# Side-chain changes in a nanobody designed against dynein light chain

The target is an avian dynein light chain, a small subunit of the dynein motor complex. The site lies near its N-terminus, where a β-strand runs beside a helix bearing several acidic residues.

Target sequence: MGDQKAVIKDTDMSEEMQQEAVDCAILALEKYNVEKEIAALIKREFEKKYSPTWHCIVGRKFGSYVSHETKHFIFFLVRGVNILLFKAG

Starting nanobody (VHH): QVQLVESGGGLVRTGGSLRLSCAASGSLSDYKRLKWYRQAPGLQREWIATINIDGVDLYASSVEGRFTGSRENEETVYLYLNNLEPEDTAVYYCEVVPRSTGESYWGQGTQVTVSS

Co-folded model of the target and the binder:
Amino acid sequence: MGDQKAVIKDTDMSEEMQQEAVDCAILALEKYNVEKEIAALIKREFEKKYSPTWHCIVGRKFGSYVSHETKHFIFFLVRGVNILLFKAG
Amino acid sequence: QVQLVESGGGLVRTGGSLRLSCAASGSLSDYKRLKWYRQAPGLQREWIATINIDGVDLYASSVEGRFTGSRENEETVYLYLNNLEPEDTAVYYCEVVPRSTGESYWGQGTQVTVSS
């Protein structure tokens, strides 16, 4: 897809994990239109692959301040939507 | 052994554009991804873009909307630099990772200088 790109705003994930987060988000955005459903899909896929517990927030504009496990945090923009994904708990 | 050459750098005025090239030996399908970095004098190398051969391209927020990677043929990855500012002055490097070995290879870099 010629318009398949993401902007990484902040992360401490490995490069492979970053790519997986972005790919998962693209699939979620293709499948769902509701931000909560998009977030749920991303959270569940990451929990299947990297074990619980993950949290995901999807929206056009929001503030956040979170604690997270080292190397398990990403904040990125894709298709006009900001996505925060991190492991904590 | 991978052969990797960056080119396309030069001197441009603020607001100008350049197209950088990264040519890697063999076919681009032999590589998993190509990354672009830059290094300004006295600073650490900064990751700016990842061009995935089979995936979604990633960009640093510092270059969002101004730099675009492109794979237009099977030999070369391009980086289009638009709306350049003096802060973009740096040596630009590409890094490739062959699918067969997973080892990183770097070019010698190409200088970009943006004048006021």
């Amino acid at each position: 897809m010629g318009d398949q790109k993401a902007v990484i705003k902040d992360t401490d994930m490995s490069e492979e994990m970053q790519q997986e987060a972005v790919d998962c988000a693209i699939l979620a955005l293709e499948k769902y239109n509701v931000e909560k459903e998009i977030a749920a899909l991303i959270k569940r896929e990451f929990e299947k692959k990297y074990s619980p517990t993950w949290h995901c927030i999807v929206g056009r504009k929001f503030g956040s301040y979170v604690s997270h496990e080292t190397k398990h945090f990403i904040f990125f923009l894709v298709r006009g939507v900001n996505i925060l994904l991190f492991k904590a708990g | 052994q991978v052969q990797l050459v960056e080119s396309g750098g030069g001197l441009v005025r603020t607001g100008g554009s350049l197209r950088l090239s990264c040519a890697a030996s063999g076919s681009l399908s032999d590589y998993k991804r190509l990354k672009w970095y830059r290094q300004a004098p006295g600073l650490q190398r900064e990751w700016i873009a990842t061009i995935n051969i089979d995936g979604v391209d990633l960009y640093a927020s510092s270059v969002e909307g101004r730099f675009t990677g492109s794979r237009e043929n099977e030999e070369t990855v391009y980086l289009y630099l638009n709306n350049l500012e003096p802060e973009d002055t740096a040596v630009y490097y590409c890094e490739v990772v062959p699918r067969s070995t997973g080892e990183s290879y770097w070019g010698q870099g190409t200088q970009v200088t943006v004048s006021s």

All structures and effects on binding described here come from computational prediction, and none is measured. Numbering is sequential along each chain and follows no antibody scheme.

In the starting design, binder D57 and Y59 of CDR2 pair through their backbones with the target strand at Q4, A6 and I8. Binder L58 rests against target I8 and V22, while R33 and K35 of CDR1 form salt bridges with target E15. Each step modifies the best design so far, called the current lead, and is compared with it.

## 1. N52W and L58F

Together, the CDR2 changes N52W and L58F are predicted to be severely damaging. In the starting design, binder N52 hydrogen-bonds to target Q19, and L58 lies between the target's strand and helix. The variant cannot be placed reliably on the target. The aromatic rings may crowd the interface, but this step cannot separate their effects. Neither change is kept.

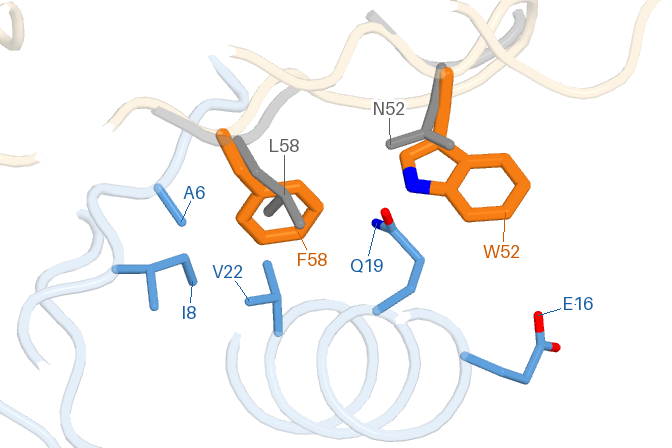
N52W and L58F laid onto the earlier pose, with old side chains in gray, new ones in orange and target A6, I8, E16, Q19 and V22 in blue. Only one of the repeated predictions is pictured each time, with dashes for its possible hydrogen bonds; the discussion ignores those that don't recur across predictions.

## 2. V56A

Predicted affinity increases with V56A in CDR2. The valine touches target Q4, K5 and V22 and makes a backbone hydrogen bond to Q19. Alanine gives up the K5 and V22 contacts but adds a backbone hydrogen bond to target D23, and binder R33 gains a salt bridge with target E16. The smaller side chain probably lets the loop settle closer to the helix. This variant becomes the current lead.

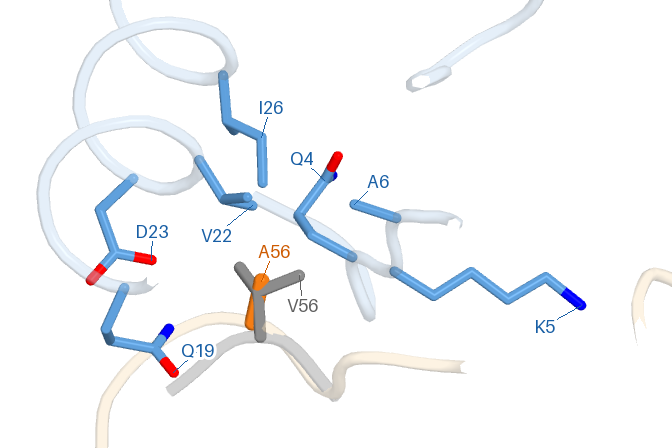
V56A with target Q4, K5, A6, Q19, V22, D23 and I26.

## 3. D57E

Lengthening an acidic CDR2 side chain through D57E is predicted to be damaging. Glutamate preserves the backbone pairing with target Q4 and A6, and adds packing and a salt bridge with target K5. Elsewhere, binder N52 gains packing against target Q19, while binder R33 loses its bridge to target E16. The apparent gains leave the decline without a clear explanation, and the change is dropped.

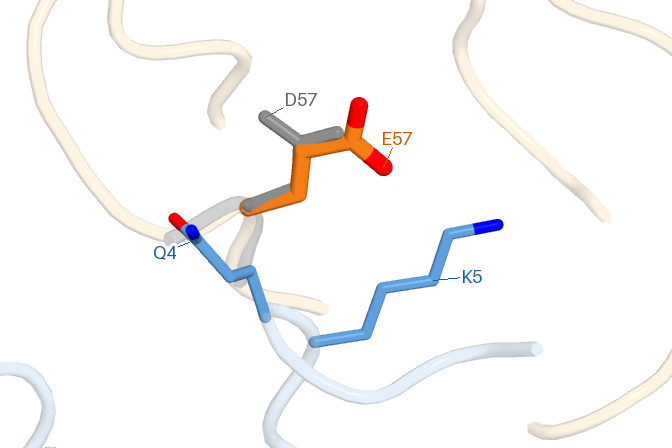
D57E beside target Q4 and K5.

## 4. L58F

With L58F alone, predicted affinity falls sharply. The leucine fits against target I8 and V22, whereas the phenylalanine variant has no dependable binding pose. This hydrophobic space may be too tight for a rigid ring. L58F could therefore account for the outcome of step 1, leaving the effect of N52W unknown. Leucine is retained.

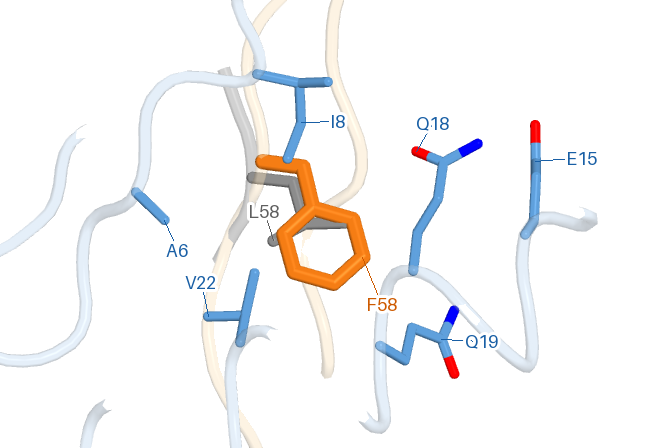
L58F among target A6, I8, E15, Q18, Q19 and V22.

## 5. T50L

The CDR2 change T50L is predicted to be strongly damaging. Binder T50 lies near target E15 and Q19 without a consistent contact, yet replacing it leaves the complex poorly defined. No lost contact explains this, although a larger, nonpolar side chain plausibly suits these polar surroundings badly. The current lead is unchanged.

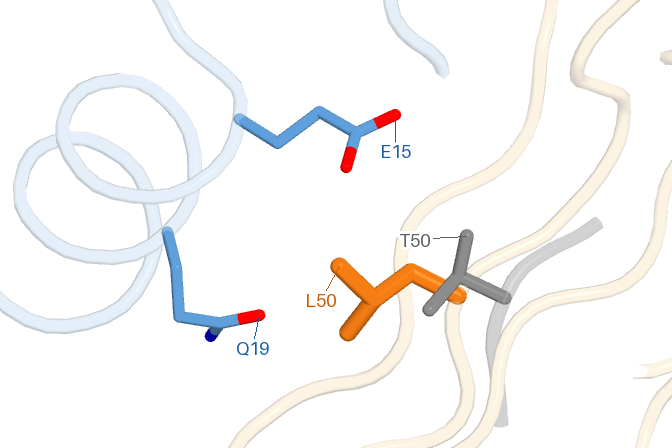
T50L near target E15 and Q19.

## 6. G55S and Y59Q

When G55S and Y59Q are made together in CDR2, predicted affinity rises. Binder G55 only grazes target Q19 and D23, whereas serine lies against Q19 and hydrogen-bonds to D23, a natural partner for its hydroxyl. Binder Q59 preserves the backbone pairing with target A6 and I8 and adds a hydrogen bond to K5. Binder D57 also comes to touch target K5, while the bridge from binder R33 to target E16 is lost. Either change could supply the benefit, and both are carried forward.

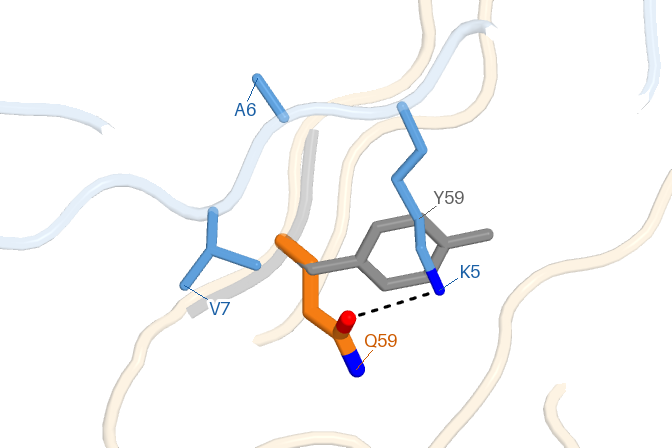
Y59Q alongside target K5, A6 and V7.

## 7. D57E

D57E is now made in the lead carrying S55 and Q59, and predicted affinity decreases. Both acidic residues pair with target Q4 and A6 and touch K5, so the differences lie elsewhere. Target K5 exchanges its hydrogen bond with binder Q59 for bonds to framework F67 and T68, and binder S61 loses its backbone bond to target I8. The shortened strand pairing may contribute to the decline. Aspartate stays in the current lead.

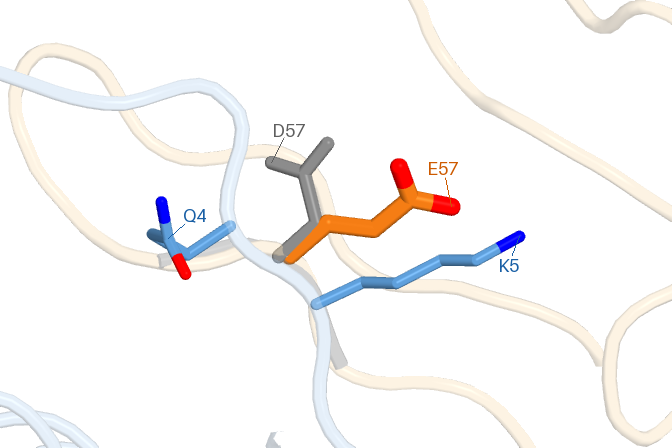
D57E with target Q4 and K5.

## 8. R33S, K35R, D57E and P98V

The combination of R33S and K35R in CDR1, D57E in CDR2 and P98V in CDR3 is predicted to be advantageous. Binder R33 has no persistent contact by this stage, and serine only brushes target E15. Binder R35 maintains the lysine's packing and salt bridge with E15, and E57 maintains the aspartate's strand contacts. Neither residue at binder position 98 steadily engages the target.

Binder T50, however, now touches and hydrogen-bonds to target E15, and target K5 trades its bond with binder Q59 for one with the backbone of G65. Since D57E alone was unfavorable twice, a better arrangement around E15 is a plausible source of the gain, but no single change can be credited. All four enter the current lead.

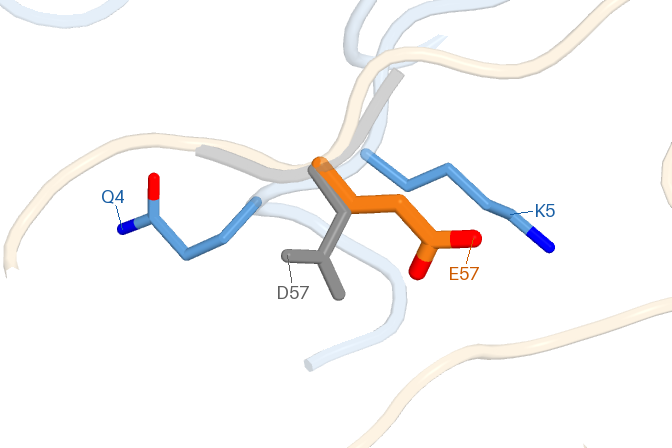
D57E next to target Q4 and K5.

## 9. T50Y

Predicted affinity falls steeply with T50Y. The threonine now hydrogen-bonds to target E15, and the tyrosine variant yields no trustworthy pose. Tyrosine also has a hydroxyl, but holds it much farther out on a bulky ring. Taken with T50L, this suggests that room is limited here. The change is discarded.

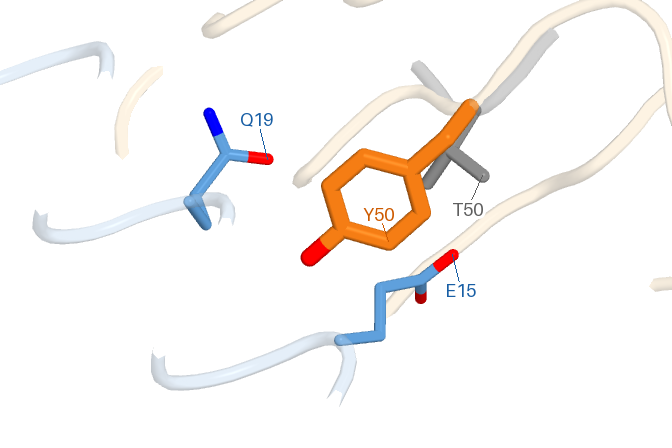
T50Y laid onto the earlier pose, with target E15 and Q19.

## 10. Y31F, R35K, S55L and L58S

Y31F and R35K in CDR1, combined with S55L and L58S in CDR2, are predicted to be highly damaging. No reliable complex emerges, so only the old contacts offer clues. S55L removes the hydroxyl that bonds to target D23, and L58S removes most of the side chain lying against target I8, Q19 and V22. These seem likelier causes than the conservative changes at binder Y31, which lacks a stable contact, and R35, where lysine previously bridged to target E15. The effects are not separated, and none of the changes is kept.

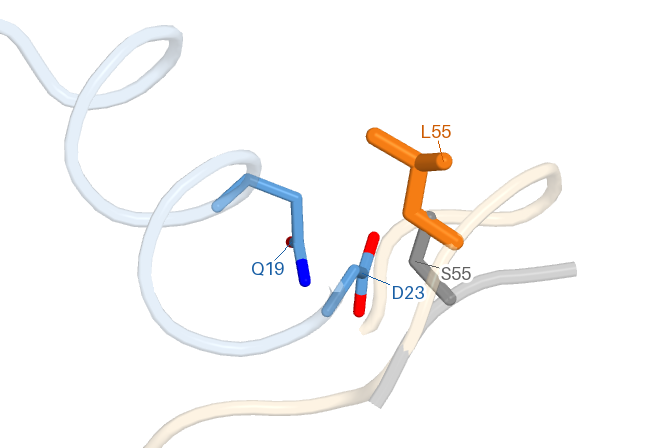
S55L laid onto the earlier pose, with target Q19 and D23.

## 11. N52D

With N52D, predicted affinity decreases greatly. The asparagine hydrogen-bonds to target Q19, which aspartate scarcely reaches, and the bond from binder G65 to target K5 also disappears. Because the side chains are similar in size, the likely causes are the loss of a hydrogen-bond donor and a new negative charge near target E15 and E16. The current lead stands.

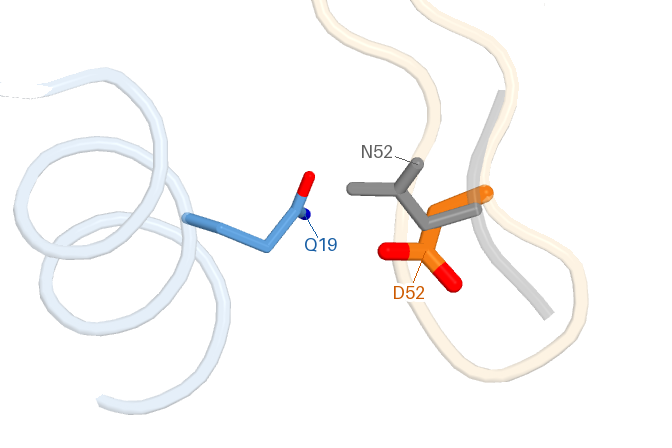
N52D beside target Q19.

## 12. L58I and Q59Y

Pairing L58I with the reversion Q59Y is predicted to be damaging. Isoleucine still meets target I8 and V22 but no longer Q19, while tyrosine keeps the glutamine's strand contacts. Binder T50 loses its hold on target E15, and binder G65 its bond to target K5. New contacts from binder Y37 to target E15 and binder E64 to target V7 apparently do not compensate. Altered branching at position 58 may shift the fit, although Q59Y could also contribute. Both are dropped.

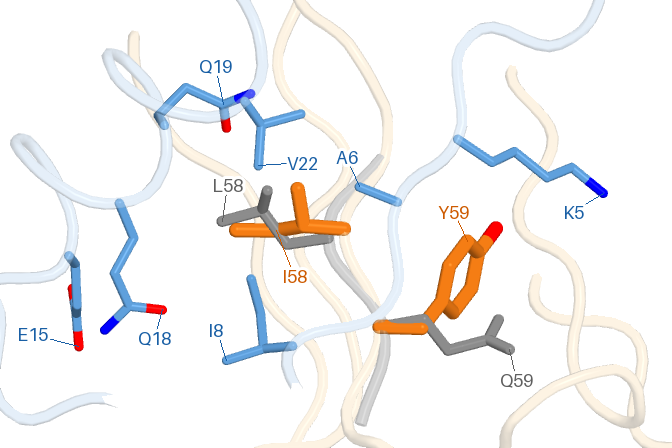
L58I and Q59Y with target K5, A6, I8, E15, Q18, Q19 and V22.

## 13. S55G

The reversion S55G makes predicted affinity fall markedly. Glycine forfeits the packing against target Q19 and the hydrogen bond to D23, and binder G65 loses its bond to target K5. This isolates the value of serine in the current lead and suggests that it contributed in step 6. Serine is retained.

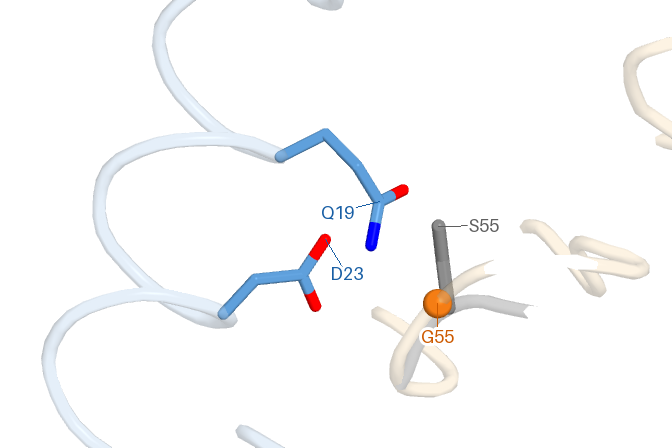
S55G near target Q19 and D23.

## 14. N52R

N52R is predicted to be advantageous. In place of the asparagine's hydrogen bond to target Q19, arginine forms a salt bridge with E15 and lies along E16 and Q19. Set against N52D, this suggests that positive charge on a long, flexible side chain complements the acidic helix. The variant becomes the current lead.

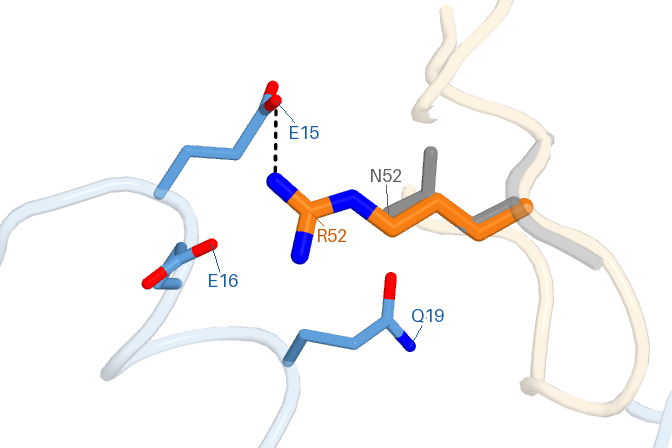
N52R with target E15, E16 and Q19.

## 15. K32L

Predicted affinity decreases sharply with K32L in CDR1. The lysine makes only marginal contact with target E16. Leucine instead meets target D23, I26 and L27, but in a different binding pose, so these contacts are not simple additions to the existing interface. The lysine's charge may help orient the binder toward the acidic helix. The change is not adopted.

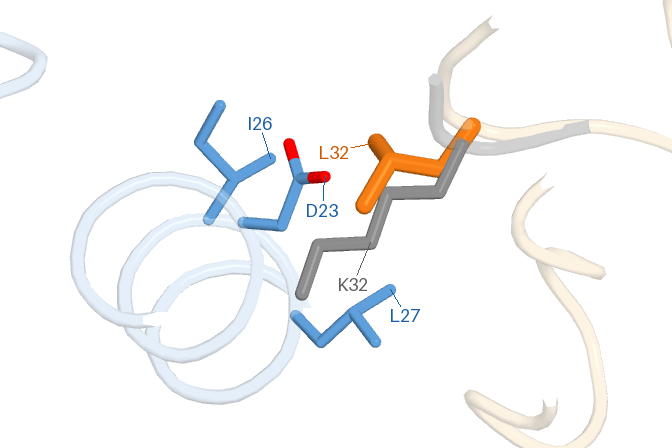
K32L with the old binder laid onto the new pose, near target D23, I26 and L27.

## 16. E57K

The charge reversal E57K is predicted to be severely damaging. The glutamate pairs with the backbone of target Q4 and A6 and rests against K5, whereas the lysine variant cannot be positioned with confidence. Repulsion from K5 may disrupt the strand pairing that both aspartate and glutamate support. Glutamate is kept.

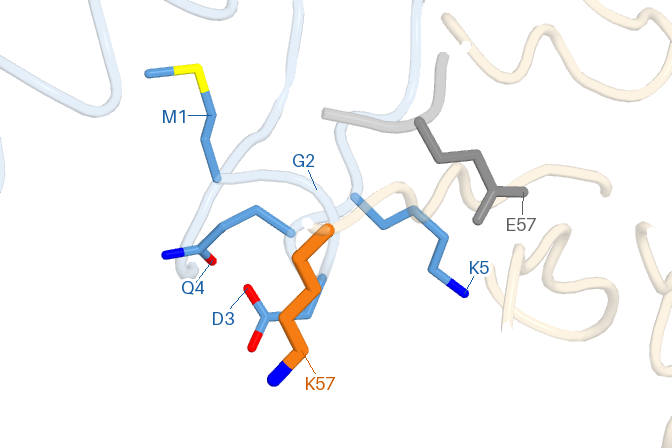
E57K laid onto the earlier pose, with target M1, G2, D3, Q4 and K5.

## The resulting design

The best design is that of step 14, which carries R33S, K35R, N52R, G55S, V56A, D57E, Y59Q and P98V. Its predicted affinity is far higher than that of the starting design, and its interface is modelled with confidence.

Final sequence: QVQLVESGGGLVRTGGSLRLSCAASGSLSDYKSLRWYRQAPGLQREWIATIRIDSAELQASSVEGRFTGSRENEETVYLYLNNLEPEDTAVYYCEVVVRSTGESYWGQGTQVTVSS

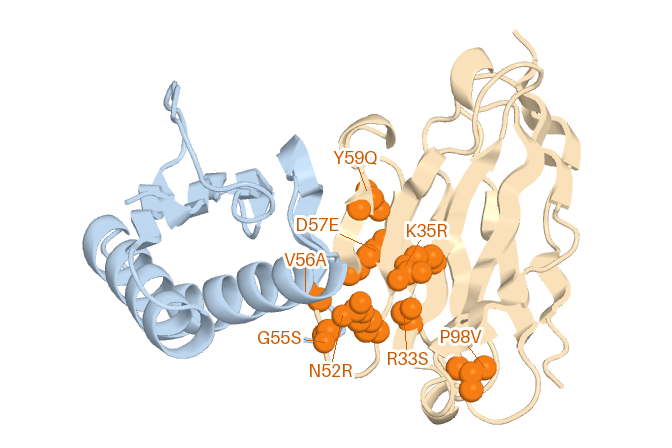
The whole final complex, with the target in pale blue, the binder in pale orange and side chains that differ from the start as orange spheres.

## What the target favors

Along the target strand, the predictions favor backbone pairing from binder positions 57, 59 and 61 to target Q4, A6 and I8. Framework W47 adds packing against target I8, and framework F67 and T68 hydrogen-bond to target K5. Binder position 57 suits an acidic residue, though glutamate alone fares worse than aspartate. Glutamine and tyrosine both support the pairing at 59, and leucine is preferred at 58, against target I8, Q19 and V22.

Along the helix, the predictions favor positive charge at binder positions 35 and 52 and a compact threonine at 50, all directed at target E15. Serine at 55 and a small alanine at 56 suit target Q19 and D23.

They disfavor bulky residues at binder position 50, phenylalanine at 58, aspartate at 52, glycine at 55 and lysine at 57. They also disfavor leucine in place of binder K32, a residue that appears to matter despite having little direct contact with the target.